Client: The target is a GCN5-related N-acetyltransferase from Candidatus Sulfopaludibacter sp. SbA4.

Target sequence: MAFDFVIEKLGATHDAGEFDWGVESMTTWITRYALASKQSDTTQTYVLRRRDDQQIIGYYALSAGDVNREAAPERIAKGMPNYPIGVVVLTRLAVDTRFQGRGLAATLLQDAFARVERAADIVGVRALFVHAINDQAREFYLHQGFIASPIEPLHLMLPMKDLRATLKARKT

Starting binder: MSVEERLRAELRALVAEVVERGIKSKEELEEVFQEFIRDNREDVEALEEENPEVDPDLLLAFVLSVARRRRSR

Consultant: All structures and outcomes here, however plausible, are computed rather than measured.

Client: What does Glu4Lys do to the binder in the first trial?

Consultant: Predicted affinity falls sharply. Binder Glu4 forms a salt bridge with target Arg118, and with lysine there the model finds no reliable placement. Swapping attraction for repulsion is the likely cause.

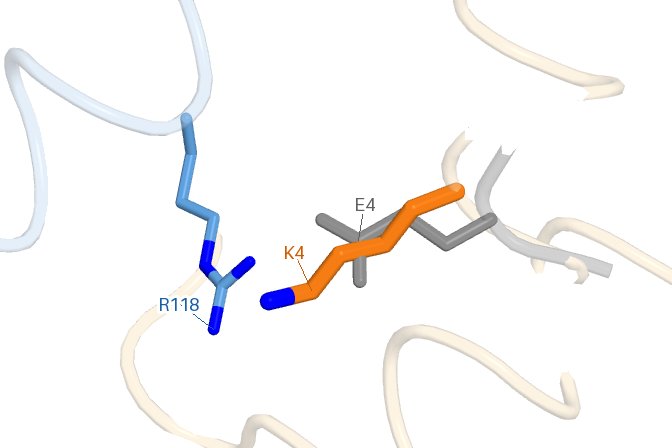
Glu4Lys overlaid on the earlier pose near target Arg118, with the old side chain gray, the new one orange and target residues blue. Each close-up shows one of several predicted models, with close polar atoms joined by dashes; the text counts only contacts that most of the models share.

Client: And Arg8Phe/Leu11Ser/Leu58Phe?

Consultant: It is far less likely to bind, by the model. Originally, binder Arg8 pairs with target Asp121, Leu11 rests against target Ile122, and Leu58 against target Gln44, Leu62 and Arg115. The variant's position is uncertain, and no single replacement can be blamed.

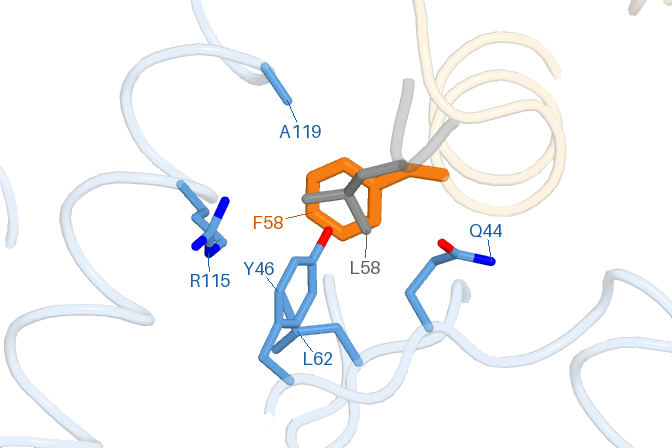
Leu58Phe among target Gln44, Tyr46, Leu62, Arg115 and Ala119.

Client: How does Val54Ile/Phe62Leu fare?

Consultant: It comes out ahead in the prediction and becomes the parent sequence. In the binder's loop, Ile54 lies against target Arg118, as valine does. On its third helix, Leu62 keeps phenylalanine's contacts with target Ala64, Val88 and Val123, but not Ser63 or Ala119. Leucine may fit this nonpolar patch more comfortably, though the pair doesn't separate the two effects.

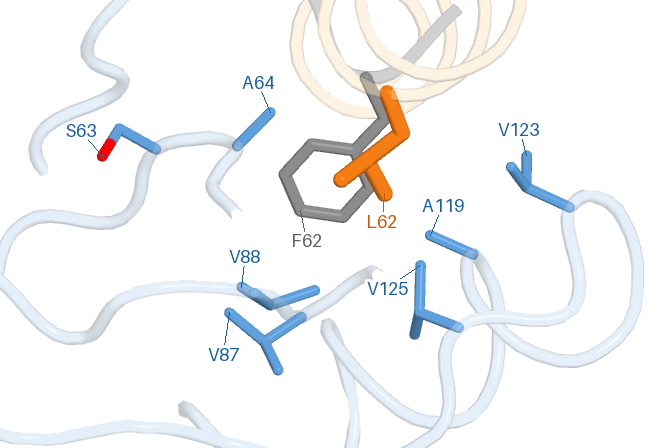
Phe62Leu beside target Ala64, Val88, Val123 and their neighbors.

Client: What about Asn51Asp/Leu59Val/Val63Ala?

Consultant: That is inferior by the score. Binder Asn51 hydrogen-bonds to target Arg118, whereas Asp51 finds no lasting partner here. Val59 touches target Ala119 as well as Ile122, and position 63 only grazes target Val123 either way. Binder Glu53 also loses its backbone hydrogen bond to target Arg115, so a looser loop may contribute.

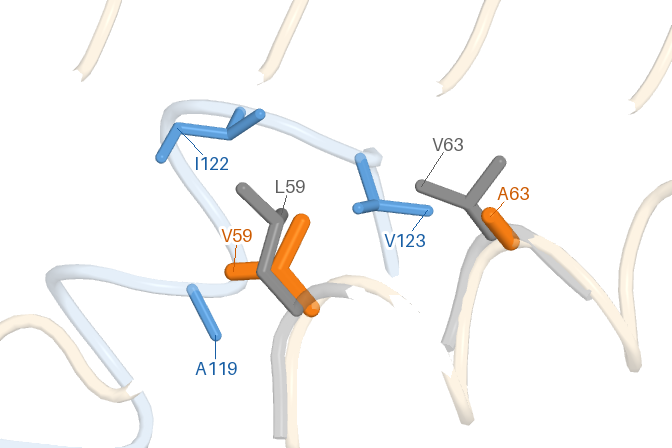
Leu59Val/Val63Ala near target Ala119, Ile122 and Val123.

Client: And Glu53Tyr/Val63Ala?

Consultant: Predicted affinity falls. Binder Tyr53 still lies against target Ala114 and Arg115, but the backbone hydrogen bond to Arg115 disappears, as does binder Asn51's bond to target Arg118. Val63Ala is shared with the previous trial, so tyrosine may not be responsible.

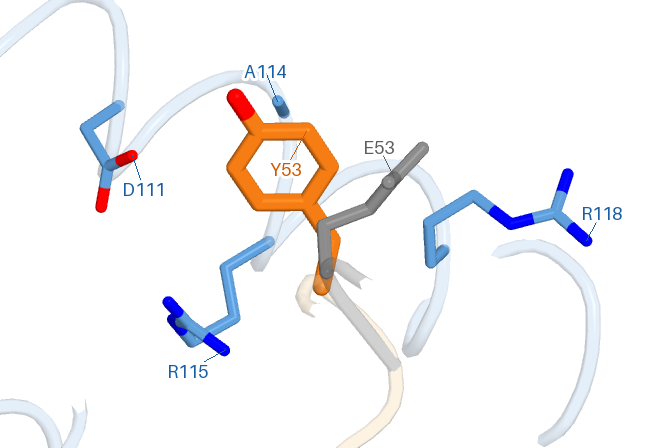
Glu53Tyr alongside target Asp111, Ala114, Arg115 and Arg118.

Client: What comes of Arg12Asn/Leu59Lys/Arg69His?

Consultant: It is predicted to destabilize the complex severely, leaving no dependable pose. It removes the binder arginines that pair with target Asp121 and Asp66, and puts a charge where Leu59 meets the nonpolar target Ile122. Any of these could be costly.

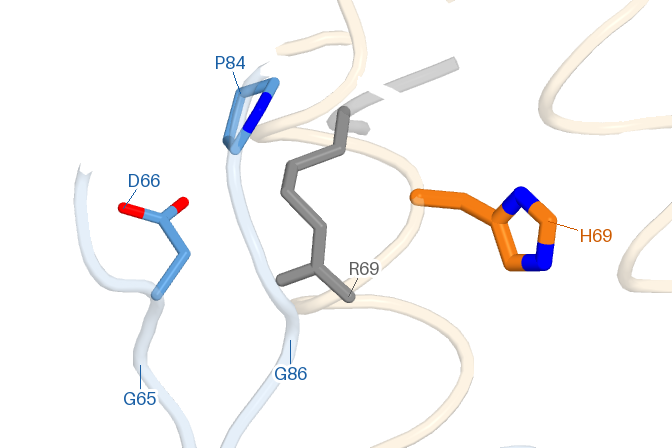
Arg69His near target Gly65, Asp66, Pro84 and Gly86.

Client: What does Leu59Val do alone?

Consultant: It comes out behind in the prediction. Binder position 59 trades contact with target Ile122 for Ala119, which binder Leu62 now touches too. Leucine's longer reach probably suits this spot better than a short, branched side chain.

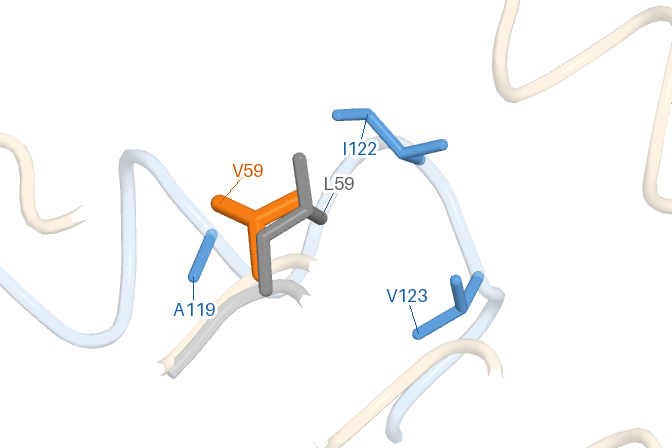
Leu59Val with target Ala119, Ile122 and Val123.

Client: How about Arg8Ala/Asp55Phe/Asp57Ala?

Consultant: By the model, binding is much less likely, and no convincing arrangement emerges. In the parent sequence, both aspartates pair with target Lys9, Asp55 also hydrogen-bonds to target Tyr46, and Arg8 pairs with target Asp121. Nonpolar side chains cannot supply those bonds, which may explain the loss.

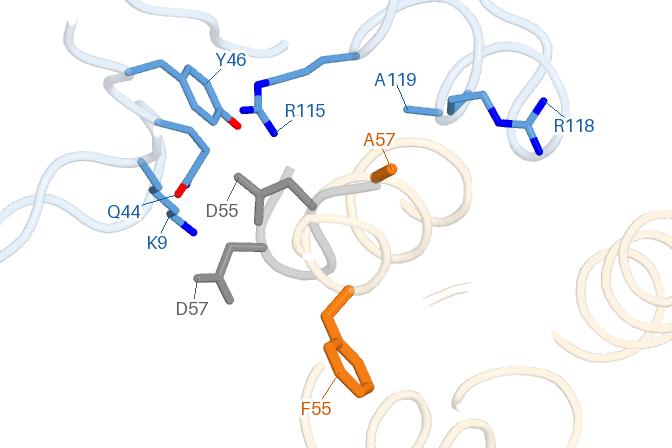
Asp55Phe/Asp57Ala overlaid on the earlier pose near target Lys9, Gln44 and Tyr46.

Client: And Asn51Asp/Glu53Tyr/Val66Lys?

Consultant: Predicted affinity rises greatly, making this the parent sequence. Binder Asp51 now forms a salt bridge with target Arg118, and Tyr53 lies against that arginine as well as target Ala114 and Arg115. Binder Lys66 keeps valine's contact with target Val123 and adds a hydrogen bond to its backbone. Both loop replacements appear in earlier losing trials, so context seems to matter: they may cooperate around Arg118, benefit from keeping binder Val63, or owe much to Lys66.

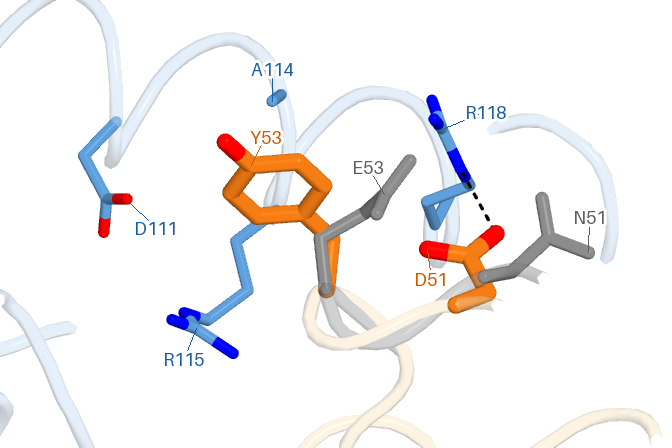
Asn51Asp/Glu53Tyr beside target Asp111, Ala114, Arg115 and Arg118.

Client: What happens with Leu62Phe, restoring the original residue?

Consultant: The result is inferior by the score. Binder Phe62 adds contacts with target Leu62, Ser63 and Ala119, but binder Asp51, Asp55 and Asp57 lose packing against target Arg118, Tyr46 and Gln44, respectively. The bulkier ring may shift the neighboring interface. This single replacement supports leucine's part in the earlier gain.

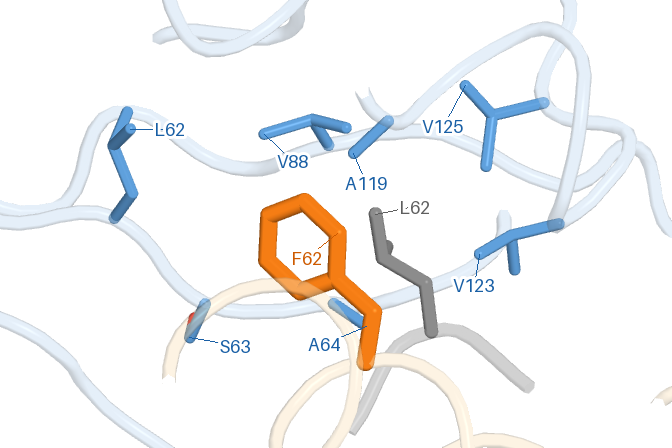
Leu62Phe among target Leu62, Ser63, Ala64, Val88, Ala119 and Val123.

Client: Where does Asp55Asn/Lys66Ile land?

Consultant: Far behind in the prediction. Binder Asn55 hydrogen-bonds to target Gln44 and Tyr46 but lacks aspartate's salt bridge with target Lys9. Ile66 touches target Val123 without bonding to its backbone. Both lost interactions plausibly matter, in unknown proportion.

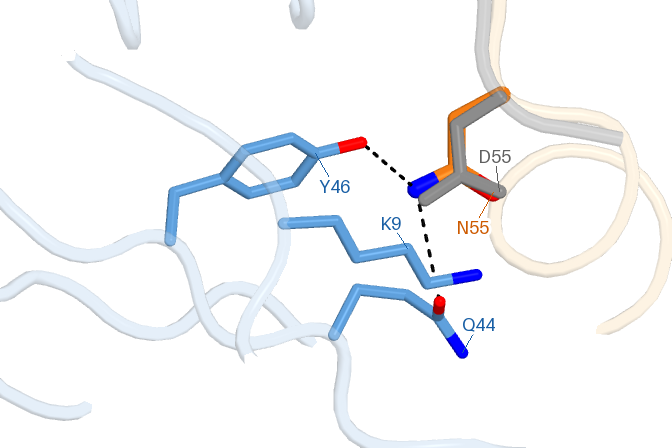
Asp55Asn near target Lys9, Gln44 and Tyr46.

Client: And Arg12Glu/Asp51Trp?

Consultant: Predicted affinity falls steeply. Binder Arg12 holds target Asp121 through both a salt bridge and a hydrogen bond to its backbone, while Glu12 merely brushes target Ile122. Trp51 gives up the pairing with target Arg118 and finds no steady substitute. Matching charges appear important at one or both sites.

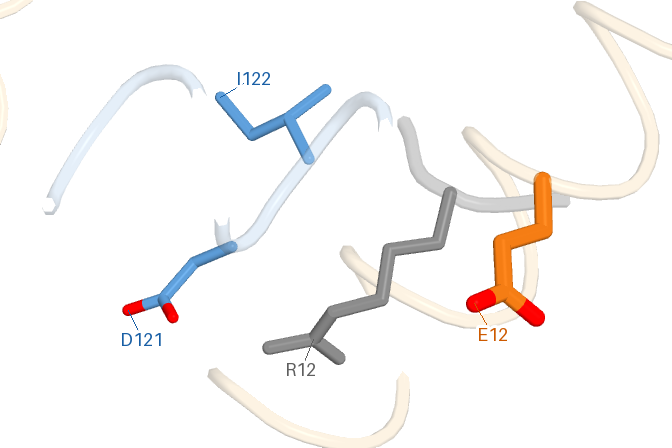
Arg12Glu beside target Asp121 and Ile122.

Client: What about Arg8Leu/Arg12Lys/Val15Tyr, all on the first helix?

Consultant: It is much inferior by the score. Both salt bridges to target Asp121 vanish. Binder Leu8 only skims target Ile122, Leu11 loses its hold there, and neither Lys12 nor Tyr15 makes lasting contact. In this combination, positive charge alone seems insufficient at position 12.

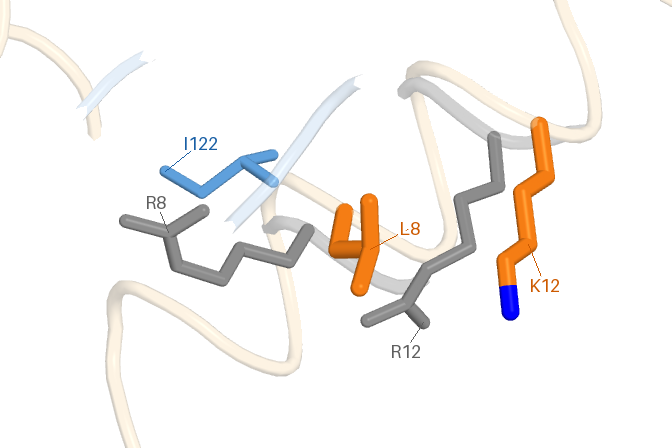
Arg8Leu/Arg12Lys near target Ile122, with the old binder overlaid on the new pose.

Client: How does Pro52Ile/Val63Leu/Lys66Tyr do?

Consultant: The model makes it far less likely to bind. Binder Leu63 and Tyr66 both meet target Val123, and Tyr66 reaches target Gly124. However, Pro52's backbone hydrogen bond to target Arg115 goes, as do the bonds from binder Lys66 and Arg12 to the target backbone. Extra packing apparently fails to compensate.

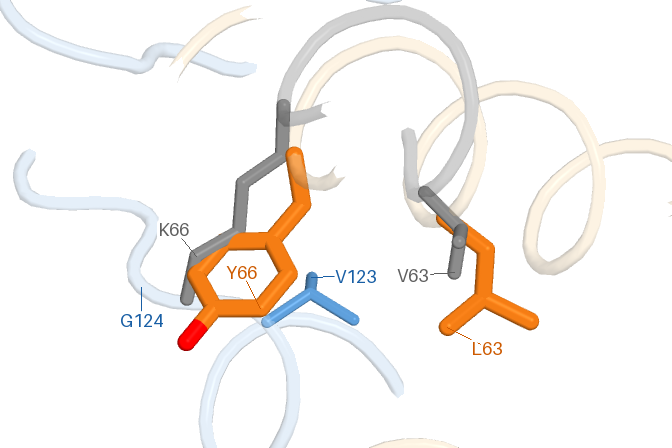
Val63Leu/Lys66Tyr beside target Val123 and Gly124.

Client: And Leu62Phe/Ser65Arg/Arg70Met?

Consultant: These are predicted to destabilize the complex greatly, and no trustworthy pose remains. Phenylalanine is already unfavorable alone. Binder Ser65 lightly touches target Ala64 and Gly65, where arginine might be crowded, and replacing Arg70 may disturb its contact with target Tyr83.

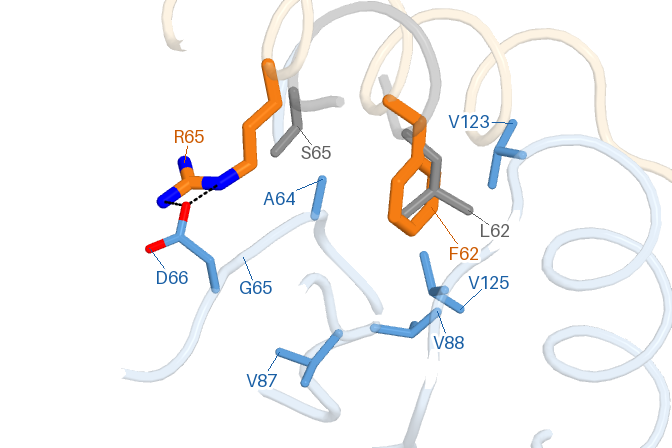
Leu62Phe/Ser65Arg near target Ala64, Gly65, Asp66, Val88 and Val123.

Client: What does Arg73Gln do?

Consultant: Predicted affinity is essentially unchanged, and the parent sequence stays. Neither residue at the binder's tip keeps a steady hold on the target in this comparison.

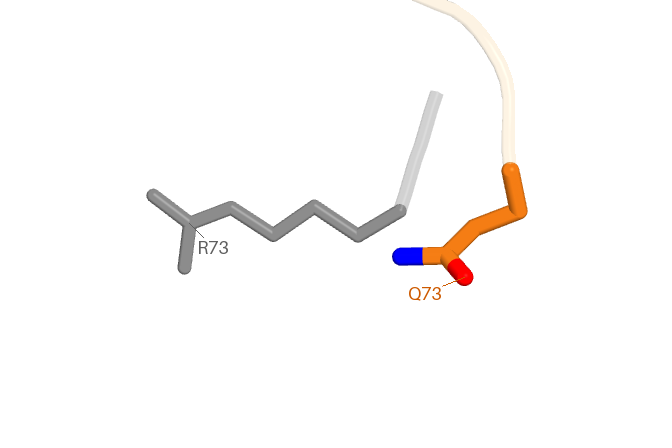
Arg73Gln, with the old binder overlaid on the new pose and no target residue close enough to draw.

Client: And Lys24Thr?

Consultant: It is superior by the score and is kept. Neither residue at this binder loop position makes lasting target contact. Binder Arg73 newly rests against target Tyr83, but the contacts don't clearly explain the gain.

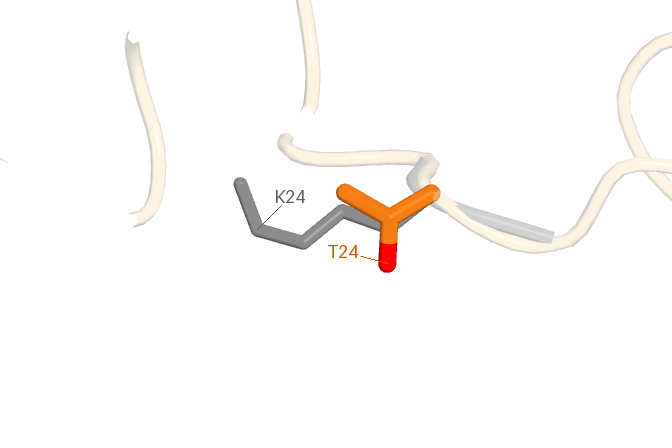
Lys24Thr, with no target residue close enough to draw.

Client: Which design is best overall?

Consultant: The one carrying Lys24Thr/Asn51Asp/Glu53Tyr/Val54Ile/Phe62Leu/Val66Lys. It comes out far ahead of the start in the prediction, with a confidently modelled interface.

Final binder: MSVEERLRAELRALVAEVVERGITSKEELEEVFQEFIRDNREDVEALEEEDPYIDPDLLLALVLSKARRRRSR

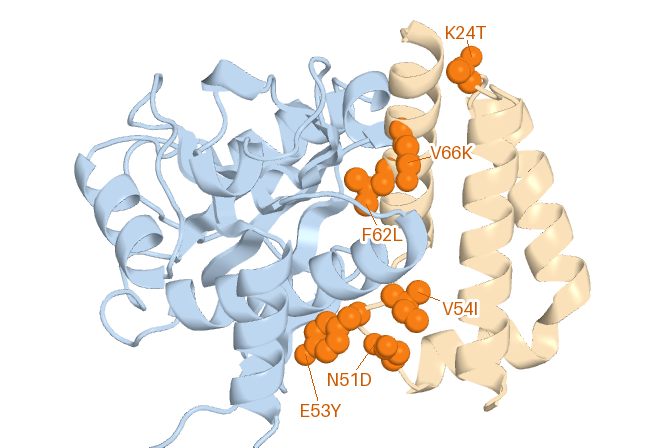
The whole final complex, with the target pale blue, the binder pale orange and side chains that differ from the start as orange spheres.

Client: So what does this target want from a binder?

Consultant: The predictions favor a nonpolar center bordered by matched charges. At the center, binder Leu11 and Leu59 cover target Ile122, Leu58 meets target Gln44 and Leu62, and binder Leu62 fits target Ala64, Val88 and Val123. Single replacements support leucine over valine at 59 and over phenylalanine at 62.

Around that center, they favor binder arginines at 8 and 12 for target Asp121, aspartates at 55 and 57 for target Lys9, and Asp51, Tyr53 and Ile54 together around target Arg118. Binder Pro52 and Lys66 supply hydrogen bonds to target Arg115 and the Val123 backbone. These preferences come from combined replacements, so each is less certain.

The predictions argue against lysine at binder position 4, and against combinations that put charge into the nonpolar center or trade the surrounding salt bridges and hydrogen bonds for bulk.